Side-chain replacements in a nanobody modelled against bacterial N-acetylglutamate synthase

The site considered here posed a problem of mixed chemistry. Its strands and neighbouring loops presented arginines and lysines alongside acidic, polar and hydrophobic side chains, so a binder had to accommodate both kinds of charge while covering nonpolar surface. The target was a bacterial N-acetylglutamate synthase, possibly a single domain of it, and the binder was a 117-residue nanobody. All structures and outcomes were predicted computationally, and none was verified by experiment.

Target sequence: MQYDLEGKMFRLVSATSNGQVDENTIFKYHQNGIRVWAEYSGGAILVGHLVATQNHDGSLEMLYHHIAENNQIMYGKCHSIPSRNKDGKLRFEEHWEWLSGDCSQGQSTILEL

Starting nanobody sequence: EVQLVESGGGLVQTGGSLRLSCTASGSISRFFIMGWYRQVPGTQYELVAGILSSGRTFYEDSVKGRFTISRDNAKNTLYLQMNSLKPEDTGMYYCAGEERNDDDSSWGQGTQVTVSS

Structure prediction before any mutation:
């Protein structure tokens, strides 16, 4: 699946209860070739960043970190699977695992604004 | 089904201002997010500004500081105040609303904004 993330913004649609991103968090993505990065903040997230590489099938292999409202630093890894909604907007199904805290796994969905 | 109708577009000189309105046929409180998008013919839609149900706003970088999105739930109307307009702001402006579910969206038919030098 081909796409270009440069300048695109995303919001959370859904997540498992062990996530910290909420519906008020906004992601701003950048892309140069297979190199992807983003900033995110809002809701429970004070400041967040991620880096990723894009696989041939369009999926992303990602590391993320952020400062949450309680000033805790949290970080993890994520595998993101792209799709498009009926309006042609990008959607990512995110399969993530905390590498801090309780090291639990979770899922979420984000949608292009 | 909610219908969205934009108005307030027109021709304006560089440096001028316009206020766009988007009136809904039903309650806009049903939308988790509302936004304004623009398109120059032959290009993809570009997000201009949005507002979440929480009241948090977000803007495309080129319009920050010049444009202000707002909504009036009592009048079921979304606004875009556009100041310090530039020729590159020219385009068809669309209002859109999304419910919390990820495939439920409503779009207006657009209002033309033309900024002359």

Residues were numbered sequentially along each chain, without an antibody numbering scheme. Each step made one or more replacements in the template, meaning the best design up to that point, and was compared with it.

In step 1, E99R left predicted binding essentially the same as that of the template. Glu99, in the binder's CDR3, only grazed target Arg11, and arginine did likewise, which probably explained the tolerance of a charge reversal. Binder Asp102 lost its contact with target Val13 and its salt bridge to Arg91 at no evident cost. The starting design remained the template.

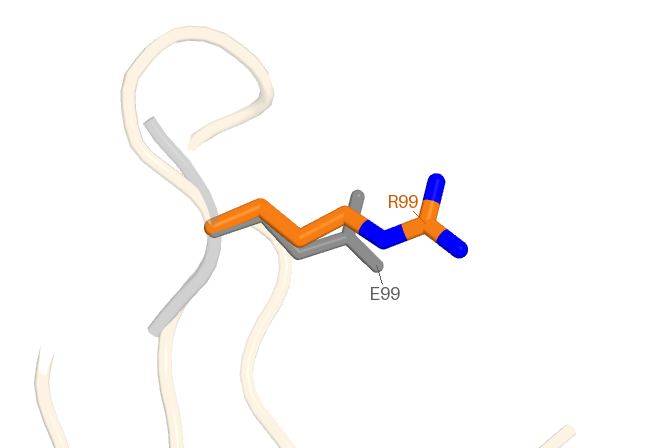
The E99R replacement, with the old side chain in gray and the new one in orange; target residues, blue in the close-ups, were too distant to be drawn here. Each close-up shows one of several predicted models, with close polar atoms joined by dashes; the text counts only contacts that most of the models share.

The F58Y replacement in step 2 raised predicted affinity. Phe58 in CDR2 lay against target Ile26 and Leu113; tyrosine preserved these contacts and also reached Met9, while binder Asp102 gained contact with target Leu111. Fuller coverage of the hydrophobic patch was a plausible cause, since no hydrogen bond to the target appeared for the added hydroxyl. F58Y was carried forward.

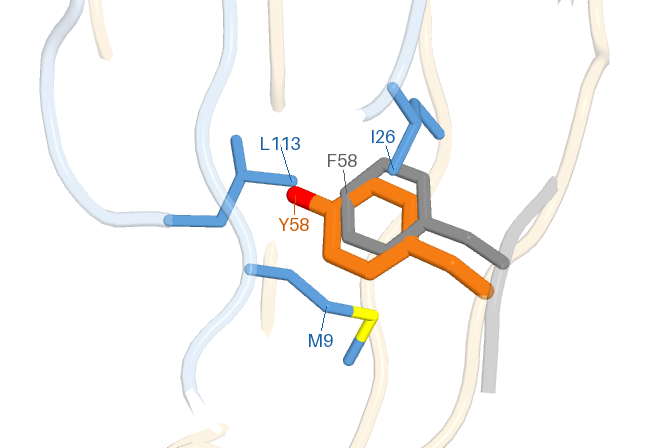
F58Y with target Met9, Ile26 and Leu113.

The E98Q variant of step 3 was predicted to bind worse. Glu98 in CDR3 formed salt bridges with target Arg11 and Lys89, whereas its neutral amide counterpart kept only a hydrogen bond to Arg11. Binder Asp103 also took over from Asp102 at target Arg91 and Leu111 and hydrogen-bonded to Asn85 through its backbone. The result suggested that the basic pair of Arg11 and Lys89 favored a negative charge, and Glu98 was retained.

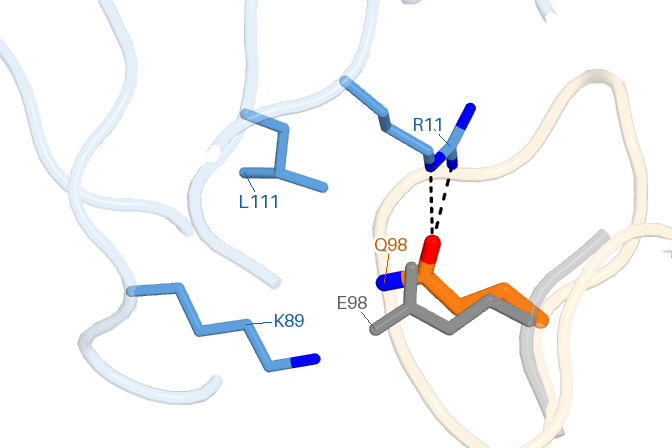
E98Q with target Arg11, Lys89 and Leu111.

Step 4 assessed R56N/S105T, which underperformed the template in the prediction. Arg56 in CDR2 lay along target Ile26 and hydrogen-bonded to the backbone of Asn24 and Ser41; the shorter asparagine merely brushed Asn24. In CDR3, Thr105 preserved the hydrogen bond that serine had made to target Asp87. The contacts pointed to position 56, although the pair alone could not assign the loss. Neither replacement was kept.

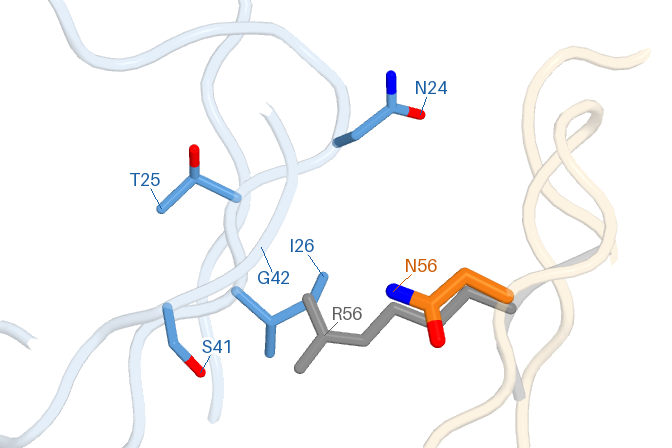
R56N with target Asn24, Thr25, Ile26, Ser41 and Gly42.

With E98D/D103I in step 5, the nanobody became a weaker predicted binder. Asp98, shorter by a methylene, still paired with target Arg11 but no longer with Lys89. Further along CDR3, Asp103 had been marginally in contact with target Lys86, whereas isoleucine met Val13 and made a backbone hydrogen bond to Asn85. Binder Asp102 left target Arg91 and Leu111, binder Phe32 left Arg11, and binder Asp104 came unfavorably close to the like-charged target Asp87. Insufficient reach at position 98 was one possible cause among these changes. The pair was discarded.

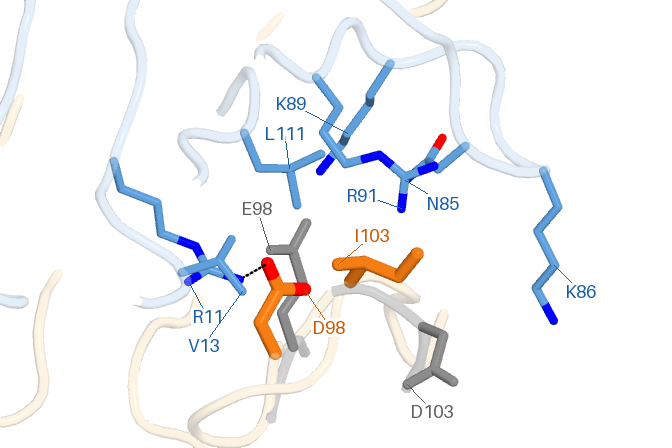
E98D/D103I with target Arg11, Val13, Asn85, Lys86, Lys89, Arg91 and Leu111.

R56T, in step 6, lowered predicted affinity. Threonine made no persistent contact with the target, forfeiting both the backbone hydrogen bonds to Asn24 and Ser41 and the packing against Ile26. Arginine offers hydrogen-bond donors at the end of a long aliphatic stem, and a short branched residue apparently could not span the same gap. Arg56 was retained.

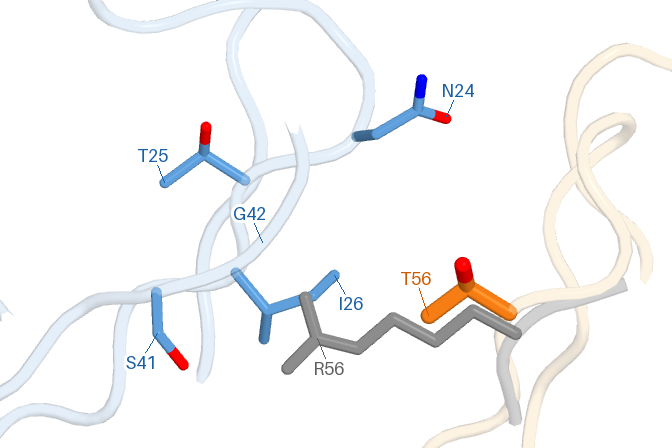
R56T with target Asn24, Thr25, Ile26, Ser41 and Gly42.

The Y59R/D102N variant of step 7 bound less well in the model. Position 59 in CDR2 only skimmed target Met9 with either side chain. Asp102 had engaged target Asn85, Arg91 and Leu111, whereas Asn102 made only a backbone hydrogen bond to Arg11. Binder Asp104 gained a salt bridge to target Lys86, and binder Ser54 lost its hydrogen bond to target Asn24. Removal of the carboxylate near Arg91 might have contributed, but the replacements were not tested separately, and neither was kept.

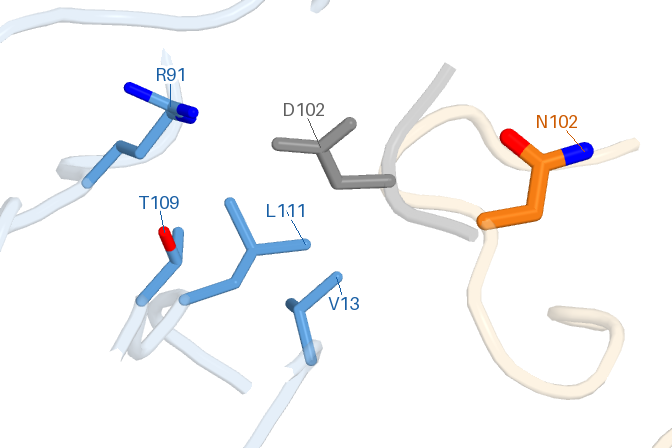
D102N with target Val13, Arg91, Thr109 and Leu111.

Y58L was assessed in step 8 and was predicted to perform like the template. Leucine touched target Met9 and Ile26 but not Leu113, which was now contacted by binder Ile33; the hydrogen bond from binder Ser54 to target Asn24 was lost. An aromatic ring thus seemed dispensable. Tyrosine and leucine both reached Met9, unlike the original phenylalanine, consistent with that contact being useful. Tyr58 stayed in the template.

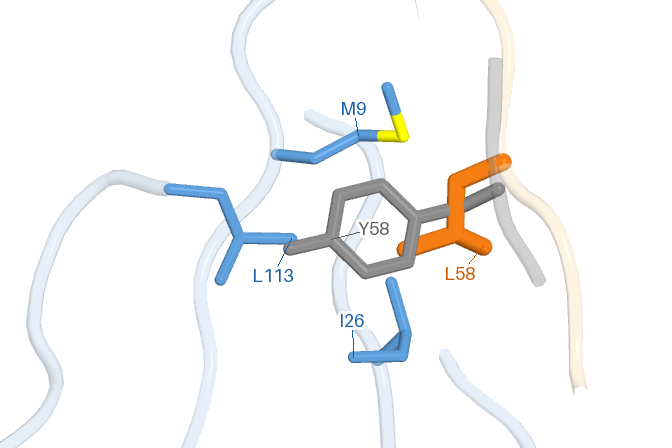
Y58L with target Met9, Ile26 and Leu113.

Introducing F32N in step 9 gave a much weaker predicted binder. The ring of Phe32, in CDR1, rested against target Arg11 and Glu23, while asparagine scarcely reached Glu23. Binder Asp102 also lost its hold on target Arg91 and Leu111. Charged side chains have aliphatic portions against which a ring can lie, and the small amide probably left this surface uncovered. Phe32 was retained.

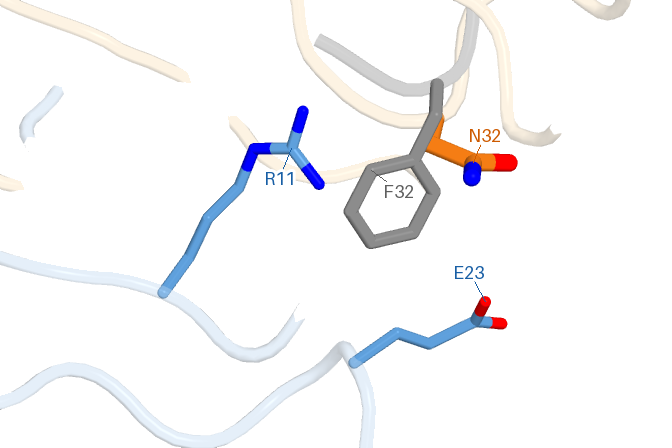
F32N with target Arg11 and Glu23.

In step 10, R56N alone sharply reduced predicted affinity. As in step 4, asparagine gave up the interactions with target Ile26 and the backbone of Asn24 and Ser41, leaving only a glancing contact with Asn24. Together with R56T, this supported a need for the reach and donor groups of arginine, which was kept. The contacts did not explain why the loss had been smaller when S105T was also present.

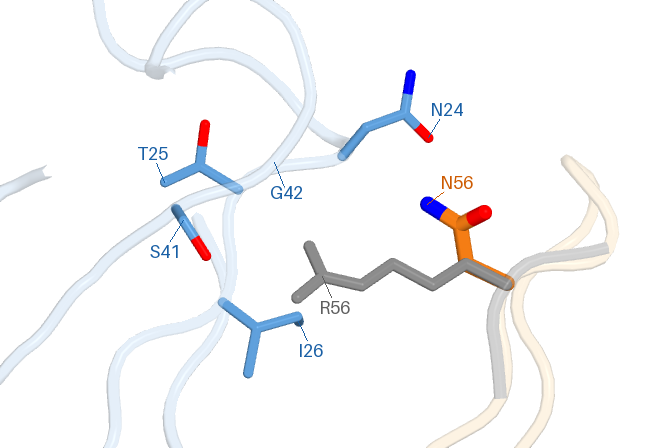
R56N with target Asn24, Thr25, Ile26, Ser41 and Gly42.

The Y59N variant of step 11 was predicted to bind about as well as the template, and was not adopted. Both side chains remained at the fringe of target Met9. Position 59 therefore appeared to contribute little, which indirectly made D102N the likelier source of the loss in step 7.

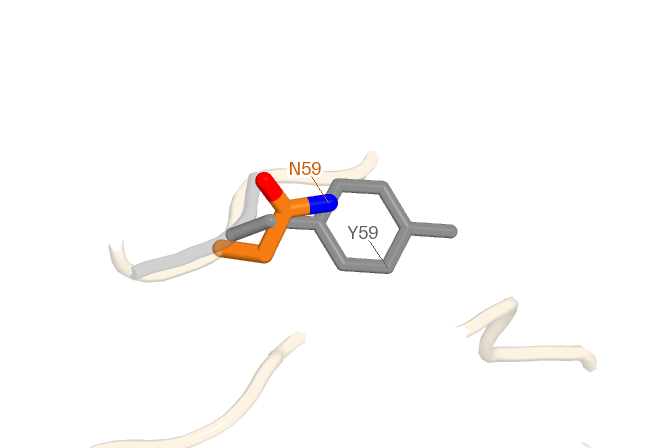
Y59N, with no target residue near enough to be drawn.

Step 12 assessed F32H/S54N, which outperformed the template in the prediction. His32 gave up contact with target Arg11 but still lay against Glu23 and added a hydrogen bond to its backbone. Asn54 in CDR2 hydrogen-bonded to target Asn24, as serine had. In CDR3, Arg100 packed more closely with target Glu23, and Asp102 and Asp103 gained backbone hydrogen bonds to Arg11 and Asn85, respectively; Asp102 left Arg91 and Leu111, and Ser105 released Asp87. Histidine, unlike the asparagine of step 9, combined polarity with a ring, which might have suited Glu23, but neither replacement could be credited alone. Both were carried forward.

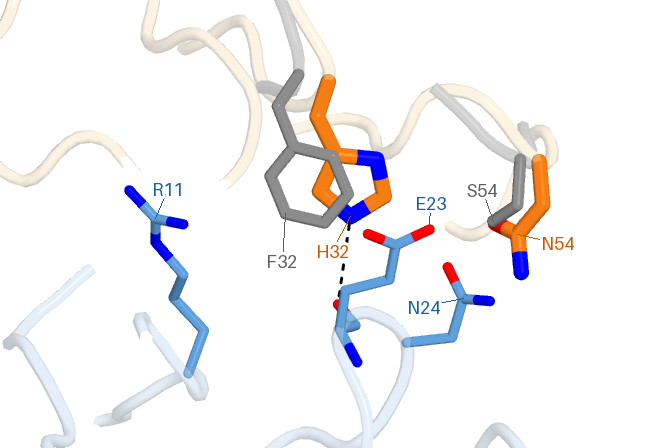
F32H/S54N with target Arg11, Glu23 and Asn24.

With N54H in step 13, predicted binding was weaker. Histidine kept the hydrogen bond to target Asn24 and added packing against it, but nearby binder Leu52 lost contact with target Ile26. The bulkier ring might have displaced this part of CDR2, so that a local gain came at a neighbour's expense. Asn54 was retained.

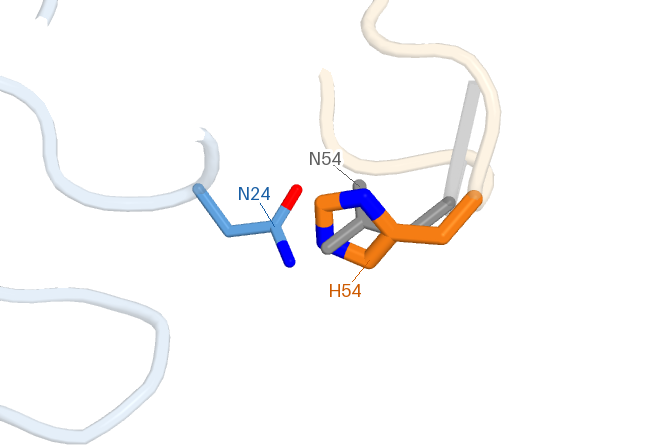
N54H with target Asn24.

D104Q, in step 14, spared predicted affinity. Asp104 in CDR3 lay against target Lys86 and formed a salt bridge with it; glutamine kept the contact without the charge pairing. Binder Ser105 gained a backbone hydrogen bond to target Asp87, and binder Asp103 lost contact with target Leu111. The salt bridge seemed to be worth little, or to be offset by these shifts. The template was unchanged.

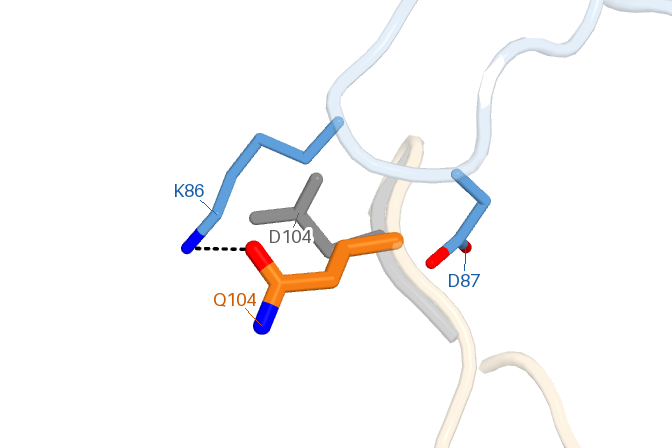
D104Q with target Lys86 and Asp87.

The R100K variant of step 15 was predicted to bind better. Arg100 in CDR3 had both rested against target Glu23 and formed a salt bridge with it. Lysine kept the packing but not the bridge, and the backbone at binder positions 99 and 100 now hydrogen-bonded to target Arg11. The slimmer side chain might have let the loop settle against that strand, with main-chain bonds outweighing the lost ion pair. R100K was carried forward.

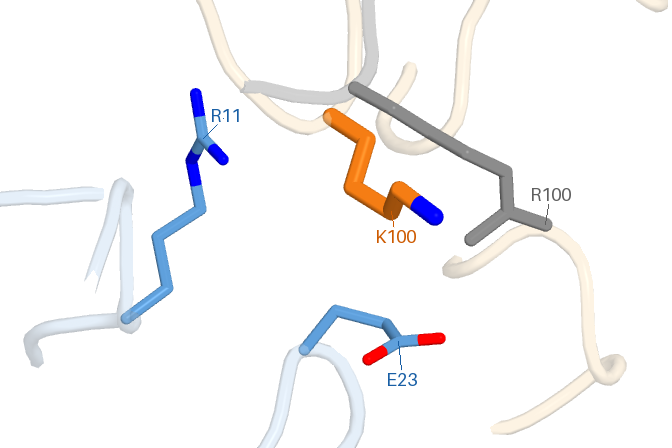
R100K with target Arg11 and Glu23.

D103Y was assessed in step 16 and fell far below the template in predicted binding. In this template, Asp103 formed the salt bridge to target Arg91, touched Leu111 and made a backbone hydrogen bond to Asn85. Tyrosine exchanged all of these for contact with Val13, and binder Leu52 also lost target Ile26. Like the isoleucine of step 5, a larger uncharged residue reached Val13 without an overall gain, suggesting that a compact carboxylate suited the position better. Asp103 was retained.

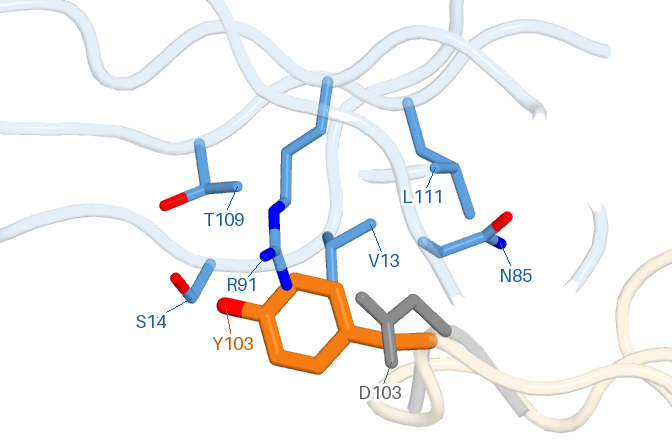
D103Y with target Val13, Ser14, Asn85, Arg91, Thr109 and Leu111.

With D104E in step 17, the nanobody was predicted to bind just like the template. Asp104 now touched target Lys86 without a salt bridge, and the longer glutamate restored one. As in step 14, charge pairing with this loop lysine appeared to matter little, perhaps because it competed with solvation. The replacement was not adopted.

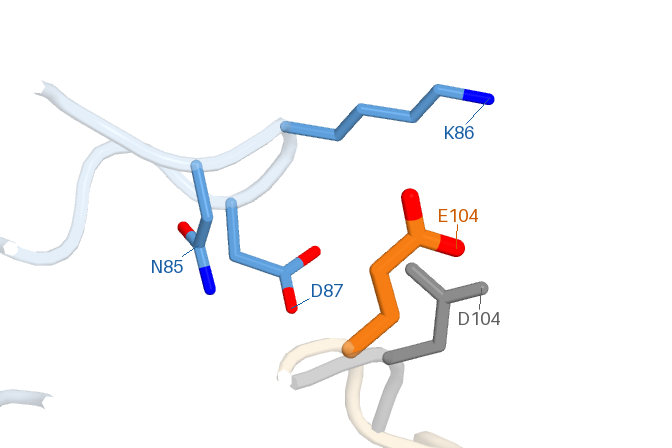
D104E with target Asn85, Lys86 and Asp87.

In step 18, D104S diminished predicted affinity. Serine remained against target Lys86, as aspartate had, so the contacts did not account for the loss. Because neutral glutamine had been tolerated on the preceding template, smaller size or altered loop conformation seemed likelier causes than the missing charge. Asp104 was retained.

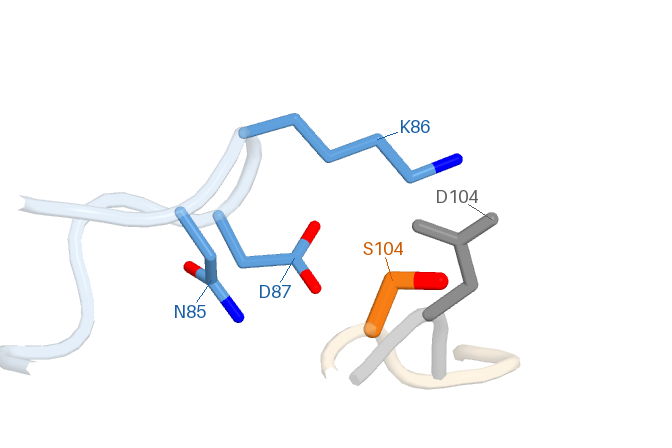
D104S with target Asn85, Lys86 and Asp87.

The best design overall was the template established in step 15, F32H/S54N/F58Y/R100K. It was predicted to bind far better than the starting nanobody, and its interface was modelled with confidence.

Final nanobody sequence: EVQLVESGGGLVQTGGSLRLSCTASGSISRFHIMGWYRQVPGTQYELVAGILSNGRTYYEDSVKGRFTISRDNAKNTLYLQMNSLKPEDTGMYYCAGEEKNDDDSSWGQGTQVTVSS

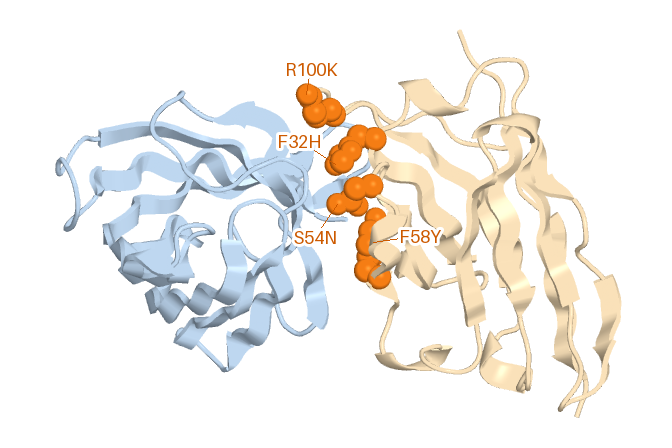
The final complex, with the target in pale blue, the binder in pale orange and the side chains that differ from the start as orange spheres.

Taken together, the predictions favored a binder that met the target's basic strand residues with well-placed carboxylates: glutamate at position 98 for Arg11 and Lys89, and aspartate at 103 for Arg91. They favored lysine over arginine at 100, with the CDR3 backbone bonded to Arg11, and a ring at 32 against Glu23, best seen as histidine accompanied by Asn54. In CDR2 they favored arginine at 56 to reach the backbone of Asn24 and Ser41, a small polar residue at 54 for Asn24, and tyrosine or leucine at 58 to cover Met9 and Ile26. Binder Ile33, Tyr37, Leu47, Leu52, Asp61 and Trp107 also contacted the target but were never varied.

The predictions disfavored short side chains at binder position 56, asparagine at 32, glutamine at 98, histidine at 54, tyrosine at 103 and serine at 104. Aspartate at 98, isoleucine at 103 and asparagine at 102 were suspect only from paired replacements. The peripheral positions 59 and 99 tolerated the single replacements tried, and an added salt bridge to target Lys86 brought no predicted benefit.